# Fitting a minibinder to phosphoribosylglycinamide formyltransferase

The starting design is a 65-residue, three-helix minibinder that lies across strands and loops of a Microbacteriaceae phosphoribosylglycinamide formyltransferase.

The target, possibly a single domain of the protein: MDHPPIFEPGDPLVQRVRELCLDLPEAIEVQAWGRPTFRARKPIFVHMAASAQRPYSIVFKTDPDEHAAWEQDERFFHPPYYDGSKWLAIDFDQPHTEWKFLAELIETSYRQVAVTRQARLLELARPRGSGYSN

The starting binder: MTLRELVTAYAADPSNLSPEQRRELRRLIKREVEKELGEPITPEDNEDEVFEIAVSLLADIYPSQ

Computed backbone of the complex, before any changes:
């Protein structure tokens, strides 16, 4: 029995996060038990979660060098059942959501799970002469 | 024990399961993940991380809203 999607089709917040995730090399979306998950081919680097109290959040893997600092930042919380020394969560439905910052968190998570080939593809995908670089 | 029961017990505290129950849970989780992904999990994957993430997602599912 399939689990129904936890988000409405076409939800613009979900779509925006989806676009940030799928821009990364070899990134794919797999709906796992009703939840959008994003994999660097195999390892998950982001999944979207929803609960009554946190209807729009992402769970992502932190850079070990930054993890302790982010734990002190009020925007982040420990996702239930995850290894809290490696994963954090953040809401993305706030009126002042910083989308560039979310993009940086998502890319950082991708880099924590990516293999050398994928990291190299990320470098090669950087546009040249476009005026957009991040 | 069922997959649901194993996941719920493990998510609460891994020590709730015997070593044999943990191995069974890992086997069942691997199968569920391979079913969802449509491809096998191999030793080159970070199997420990795959297991932890999948258990976390399933544990989140079992207590429904």
């Amino acid at each position: 029995m399939d689990h129904p999607p936890i988000f409405e089709p076409g939800d613009p917040l979900v779509q925006r996060v989806r676009e940030l995730c799928l821009d990364l090399p070899e990134a794919i979306e797999v709906q796992a038990w009703g939840r959008p998950t994003f994999r660097a081919r195999k390892p998950i680097f982001v999944h979207m979660a929803a609960s009554a109290q946190r209807p729009y959040s992402i769970v992502f893997k932190t850079d070990p060098d930054e993890h302790a600092a982010w734990e002190q930042d009020e925007r982040f919380f420990h996702p239930p059942y995850y290894d809290g020394s490696k994963w954090l969560a953040i809401d993305f439905d706030q009126p002042h959501t910083e989308w560039k910052f979310l993009a940086e968190l998502i890319e950082t998570s991708y880099r924590q799970v990516a293999v050398t080939r994928q990291a190299r593809l990320l470098e090669l995908a950087r546009p040249r002469g476009s005026g957009y670089s991040n | 024990m069922t997959l649901r029961e194993l996941v719920t017990a493990y998510a609460a505290d891994p020590s709730n399961l015997s070593p044999e129950q943990r191995r069974e849970l890992r086997r069942l989780i691997k199968r569920e993940v391979e079913k969802e992904l449509g491809e096998p999990i191999t030793p080159e994957d970070n199997e420990d991380e795959v297991f932890e993430i999948a258990v976390s997602l399933l544990a989140d599912i079992y207590p429904s809203q």

Helix 3 supplies most of the contacts, reaching the target's aromatic Trp33, Tyr81, Tyr82 and Trp87. Helix 1 touches Tyr81, helix 2 meets Trp33, and the loop after helix 2 lies against target Lys42.

All structures and effects on binding here are computed, not measured. Each mutant is compared with the parent sequence, meaning the best design so far, and every change is in the binder.

## Helix 2 and the tail

Problem: Is p.Glu32Phe predicted to make a better binder?

Solution: No, it is predicted to be worse. Binder Glu32, on helix 2, only grazes target Trp33. The phenylalanine mutant cannot be placed reliably, so contacts offer no explanation.

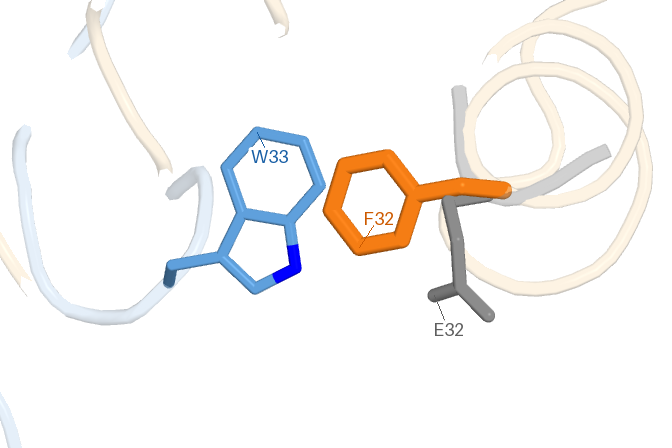
The p.Glu32Phe mutant overlaid on the parent's pose near target Trp33, with the old side chain gray, the new one orange and the target blue. These views use one predicted model apiece and draw its polar contacts as dashes; the description keeps to bonds found in a majority of the models.

Problem: Which binds more strongly, p.Tyr62Phe/p.Gln65Val or the parent sequence?

Solution: Neither; they look equivalent in prediction, so the parent stays. These tail positions make no lasting target contact before or after, which probably explains the tie.

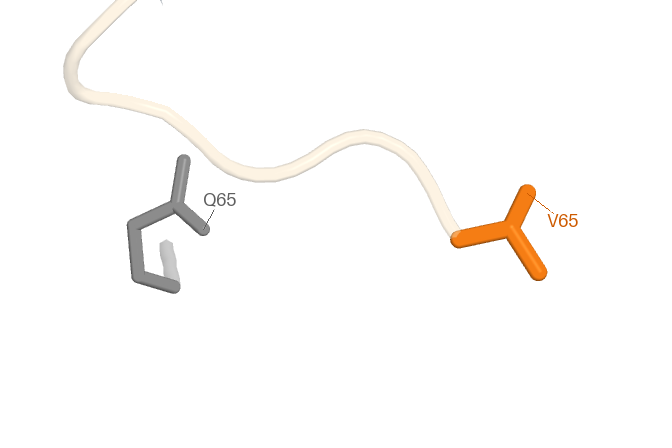
The p.Gln65Val change, with the old binder overlaid on the new pose and no target residue near enough to draw.

Problem: Is p.Leu37Tyr/p.Ile61Lys worth pursuing?

Solution: No, it is expected to bind worse. Leu37 on helix 2 rests against target Val30 and Arg39, and Ile61 on helix 3 against target His3, Trp33 and Arg35. Lysine might repel Arg35, but the mutant's pose is uncertain and either change could be responsible.

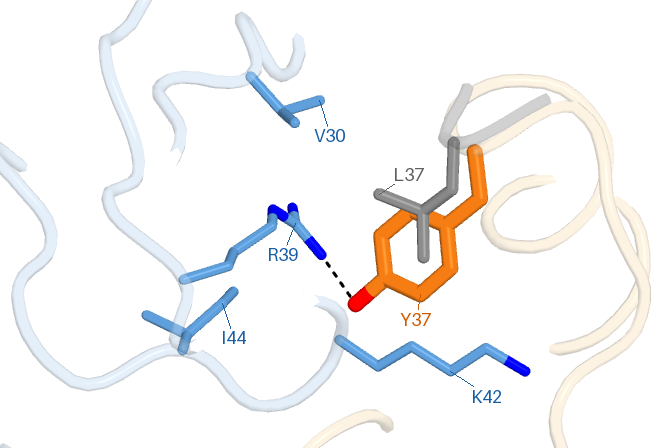
The p.Leu37Tyr change beside target Val30, Arg39, Lys42 and Ile44.

## Helix 3 and the loop before it

Problem: How does p.Glu52Ala/p.Leu57Phe alter affinity?

Solution: It probably raises it, by a large predicted margin, and this mutant becomes the parent sequence. On helix 3, Phe57 keeps leucine's contacts with target Trp33 and His47 and adds Ala32, Arg35 and Thr37, suggesting that the ring fills this surface better. Binder Ala52 meets target Tyr81 and Tyr82, where glutamate had no stable partner. The two contributions cannot be separated.

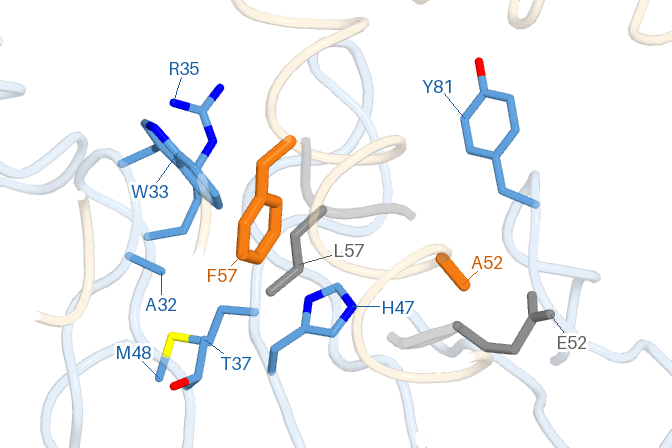
The p.Glu52Ala/p.Leu57Phe changes among target residues including Trp33, Arg35, His47 and Tyr81.

Problem: Does p.Glu32Ala/p.Asp45Met bind more tightly than the parent sequence?

Solution: Yes, modelled binding is tighter, and both changes carry forward. Binder position 32 still only brushes target Trp33. In the loop, Met45 gives up aspartate's salt bridge to target Lys42 but stays against it, while binder Glu39 gains a bridge to target Arg39. Thinning out the acidic residues may help those remaining to pair up.

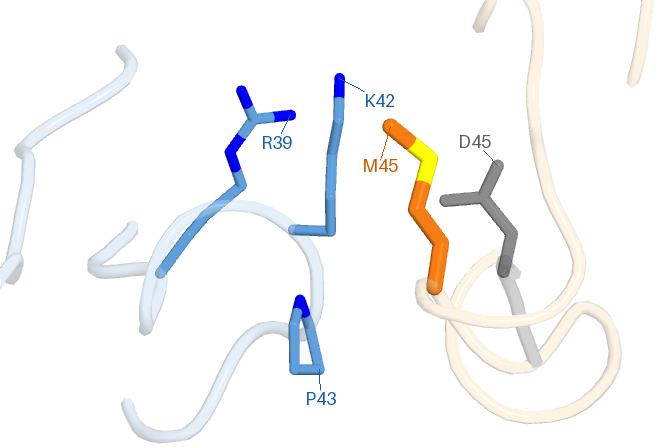
The p.Asp45Met change beside target Arg39, Lys42 and Pro43.

Problem: What does p.Glu49Ile/p.Ala52Trp do to the strength of the complex?

Solution: It is predicted to weaken it greatly. On helix 3, Ile49 touches target Ile44 and Trp87 but loses glutamate's salt bridge to Lys61. Binder Trp52 adds contacts around target Tyr81 and Asp83, yet binder Ile53 and Ser56 both leave Tyr82. The new side chains may unseat their neighbours.

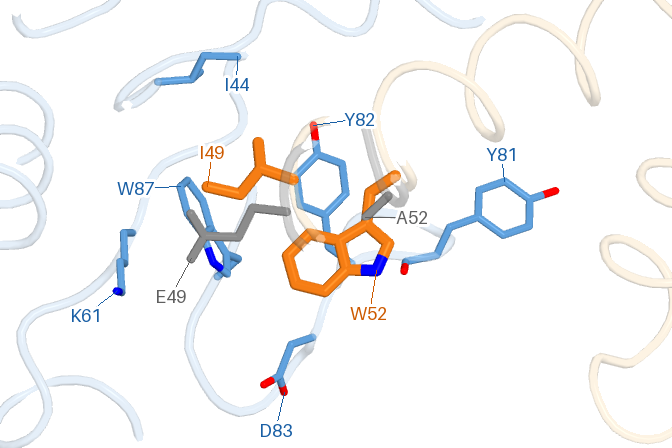
The p.Glu49Ile/p.Ala52Trp changes among target residues including Lys61, Tyr81, Tyr82 and Trp87.

Problem: Is p.Glu39Leu predicted to be the better binder?

Solution: No, predicted far worse, with no dependable pose. Glu39, in the binder's loop, forms salt bridges with target Arg39 and Lys42. Uncharged leucine can form neither, the likely cause.

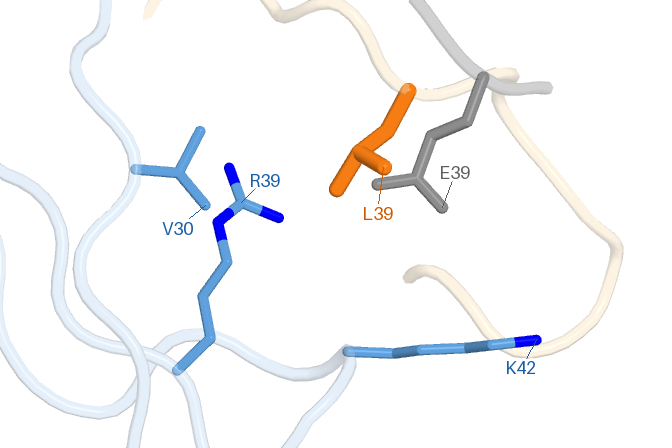
The p.Glu39Leu change beside target Val30, Arg39 and Lys42.

Problem: Which holds the target more strongly, p.Asp60Tyr or the parent sequence?

Solution: The parent, by a wide computed margin. Asp60, late in helix 3, sits against target Ser51 and hydrogen-bonds to the backbone of target Ala52. Tyrosine loses that bond and meets target Arg35, which binder Ile61 no longer touches. A short polar group seems to fit better.

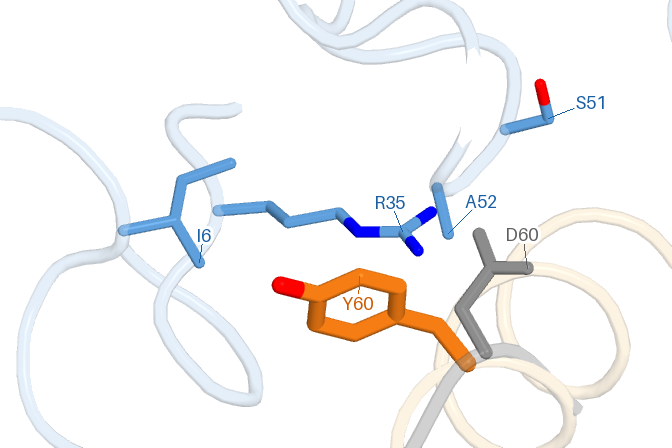
The p.Asp60Tyr change beside target Ile6, Arg35, Ser51 and Ala52.

## Around target Trp33, Arg39 and Lys42

Problem: Is p.Glu36Phe worth pursuing for binding?

Solution: No, predicted binding is much worse. Glu36 on helix 2 lies against target Ala32 and Trp33 and hydrogen-bonds to the Trp33 backbone. The mutant has no convincing placement, perhaps because phenylalanine's ring cannot make that bond.

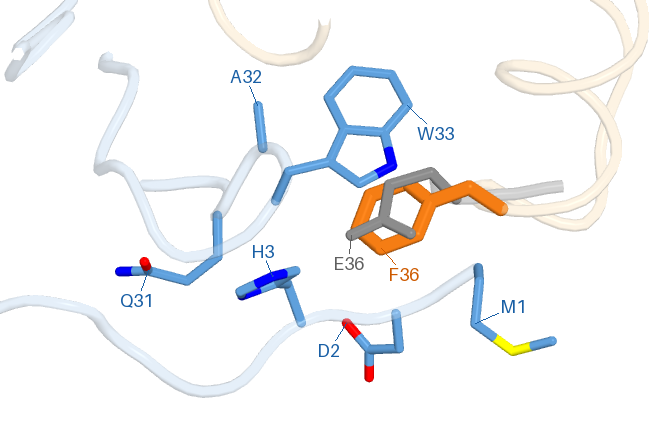
The p.Glu36Phe change near target residues including His3, Ala32 and Trp33.

Problem: How does p.Ala11Val/p.Glu39Lys affect affinity?

Solution: It is expected to lower it sharply, and the pose is unresolved. Ala11 on helix 1 touches target Tyr81, where valine's effect is unknown. Binder Lys39 would face target Arg39 and Lys42 with a like charge, so the result fits a need for an acid here.

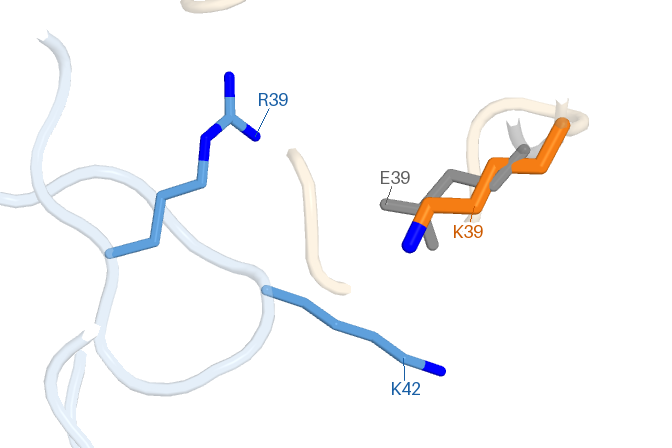
The p.Glu39Lys change beside target Arg39 and Lys42.

Problem: Does p.Glu44Pro/p.Phe57Ile bind more tightly than the parent sequence?

Solution: No, modelled binding is weaker. In the loop, Pro44 keeps the contact with target Lys42 and adds Pro43. Ile57 no longer reaches target Thr37, and binder Ser56 leaves target Tyr81 and Tyr82. Either the lost ring or a stiffer loop could be to blame.

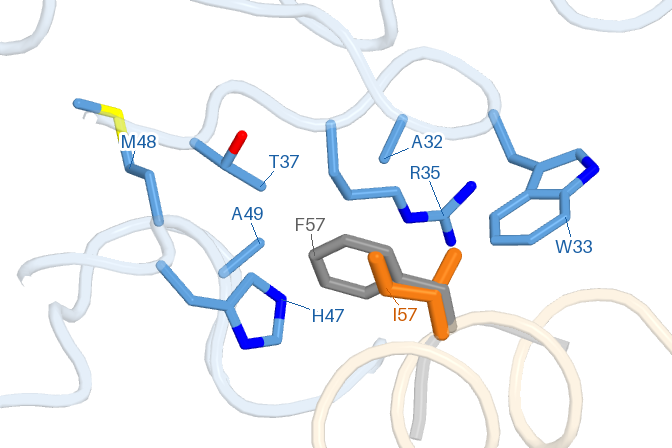
The p.Phe57Ile change among target residues including Trp33, Thr37 and His47.

Problem: What does p.Glu36Trp/p.Glu44Leu do to the complex?

Solution: It weakens it severely in prediction, leaving no trustworthy pose. In the parent, binder Glu44 rests on target Lys42. Losing binder Glu36's hydrogen bond is a plausible cause, as with phenylalanine, though Leu44 may contribute.

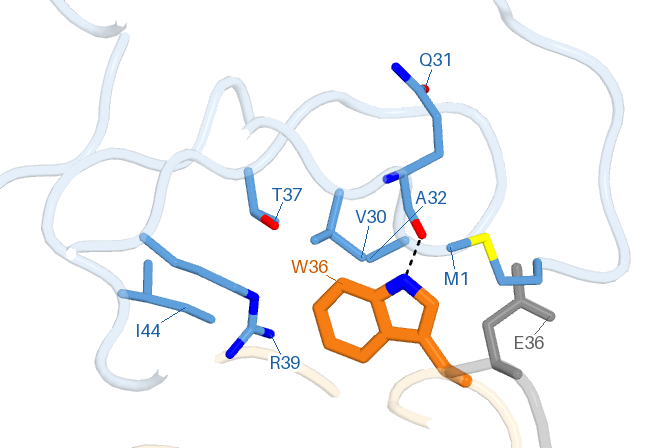
The p.Glu36Trp change near target residues including Val30, Ala32 and Arg39.

Problem: Is p.Glu39Leu/p.Ala59Leu predicted to bind better?

Solution: No, predicted far worse, and its placement is unclear. Binder Leu39 is already very costly alone, presumably through the lost salt bridges. We therefore learn little about enlarging Ala59, which faces target Tyr81 from helix 3.

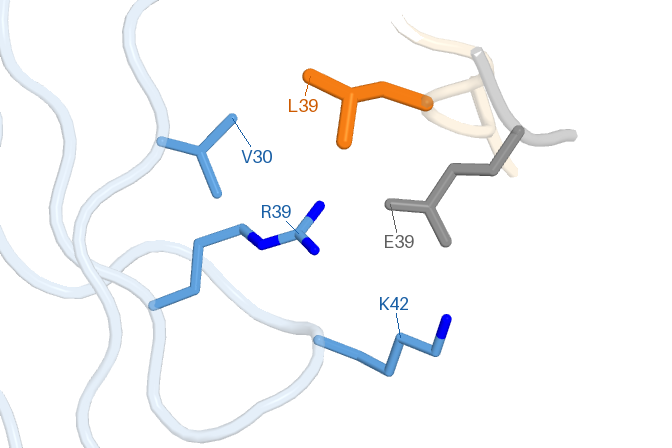
The p.Glu39Leu change overlaid on the parent's pose near target Val30, Arg39 and Lys42.

## Around target Ile44, Tyr81, Tyr82 and Trp87

Problem: How does p.Ala52Tyr rank against the parent sequence?

Solution: Their predicted binding looks equivalent, and alanine stays. Binder Tyr52 keeps the contact with target Tyr82 and adds Asp83, while binder Ser56 loses Tyr81 and Tyr82. Gain and loss may cancel.

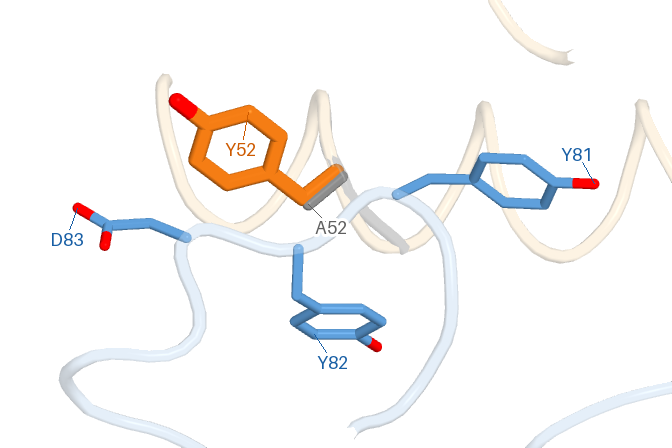
The p.Ala52Tyr change beside target Tyr81, Tyr82 and Asp83.

Problem: Is p.Leu37Met/p.Ile53Arg worth taking further?

Solution: No, it is computed to bind far worse. Binder Leu37 now only skims target Val30 and Arg39, whereas Ile53 on helix 3 nestles against target Ile44, His47 and Tyr82. A charge may suit that largely nonpolar patch poorly, but with paired changes and no reliable pose this remains a guess.

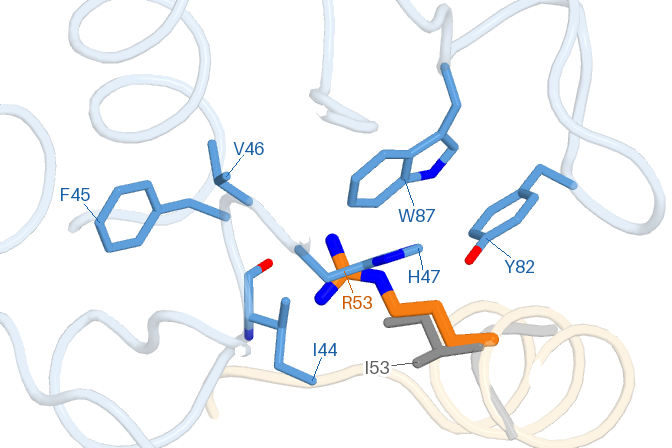
The p.Ile53Arg change overlaid on the parent's pose, near target residues including Ile44, His47 and Tyr82.

Problem: How does p.Met45Trp/p.Glu49Asp alter affinity?

Solution: Predicted affinity is about unchanged, so neither is kept. Trp45 stays on target Lys42 and also reaches Arg39. Asp49 preserves the salt bridge to target Lys61 and the contact with Trp87, suggesting that a shorter acid serves.

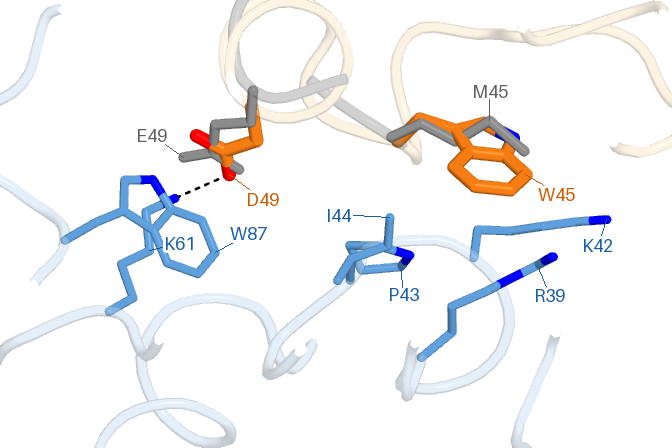
The p.Met45Trp/p.Glu49Asp changes near target residues including Arg39, Lys42, Lys61 and Trp87.

Problem: Does p.Ala11Ser/p.Glu36Ile bind more tightly than the parent sequence?

Solution: No, predicted binding is far weaker, and the mutant settles into no clear pose. Ser11 would bring a polar group near target Tyr81, while isoleucine cannot replace binder Glu36's hydrogen bond to the target Trp33 backbone. The result matches the other replacements of Glu36, though serine may share the blame.

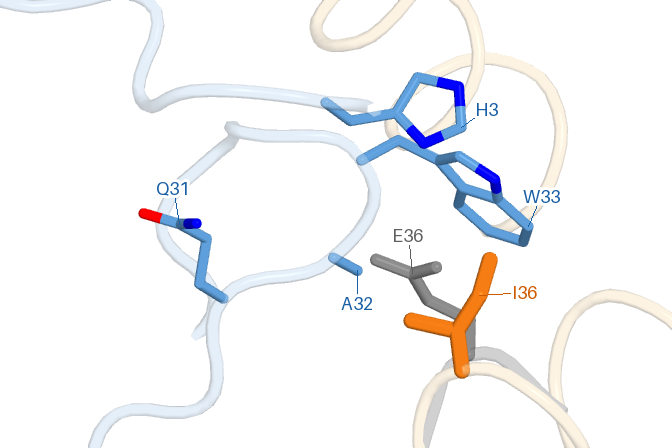
The p.Glu36Ile change overlaid on the parent's pose near target His3, Gln31, Ala32 and Trp33.

Problem: What does p.Met45Phe/p.Glu49Phe do to the strength of the complex?

Solution: It is expected to weaken it. Binder Phe45 meets target Arg39 and Lys42, as tryptophan does. Phe49 trades the salt bridge for broad contact with target residues including Ile44, His47 and Tyr82, while binder Ile53 and Ser56 lose Tyr82. The ring may compete with its neighbours for that surface.

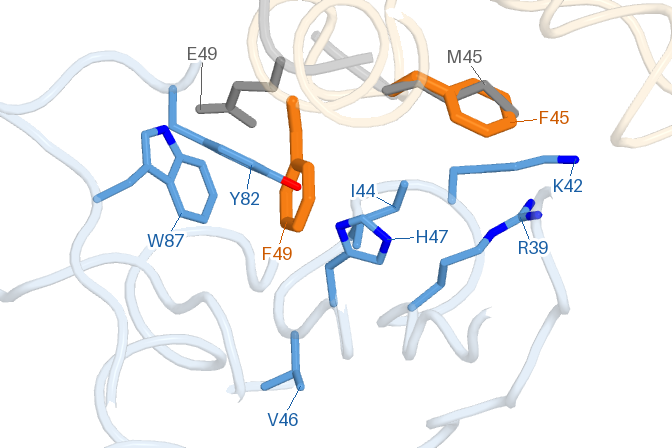
The p.Met45Phe/p.Glu49Phe changes among target residues including Arg39, Lys42, Ile44 and Tyr82.

Problem: Is p.Ile53Met predicted to be the better binder?

Solution: Yes, predicted better, and the change is kept. Binder Met53 stays against target Ile44 and His47, reaches target Ala32 and Thr37, and hydrogen-bonds through its backbone to Tyr82. The longer, flexible side chain probably fills this patch more fully. Meanwhile binder Glu49 exchanges its salt bridge with target Lys61 for a hydrogen bond to Trp87.

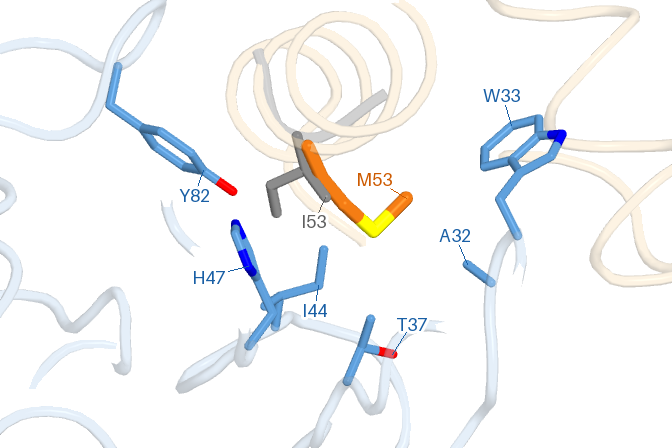
The p.Ile53Met change among target Ala32, Trp33, Thr37, Ile44, His47 and Tyr82.

## The whole interface

The best design is p.Glu32Ala/p.Asp45Met/p.Glu52Ala/p.Ile53Met/p.Leu57Phe. It is predicted to bind far better than the start, with a confidently modelled interface.

Its sequence: MTLRELVTAYAADPSNLSPEQRRELRRLIKRAVEKELGEPITPEMNEDEVFAMAVSFLADIYPSQ

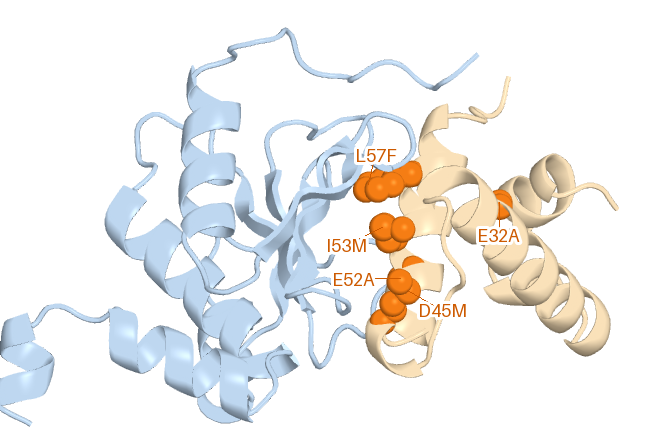
The final complex, with the target pale blue, the binder pale orange and side chains that differ from the start as orange spheres.

The predictions favor a nonpolar core on helix 3: methionine at binder position 53 against target Ile44 and His47, and phenylalanine at 57 against target Trp33 and Thr37, though position 57 is never changed alone. Alanine suffices at binder positions 32 and 52, and position 45 appears to accept methionine or tryptophan beside target Lys42.

Around that core they favor acids with definite partners: binder Glu36 for the target's Trp33 backbone, Glu39 for its Arg39 and Lys42, Asp60 for its Ala52 backbone, and probably glutamate or aspartate at 49 near its Trp87 and Lys61. They argue against replacing these acids with hydrophobic or aromatic side chains, against phenylalanine at binder position 32 and, less certainly, against positive charges at binder positions 39, 53 and 61.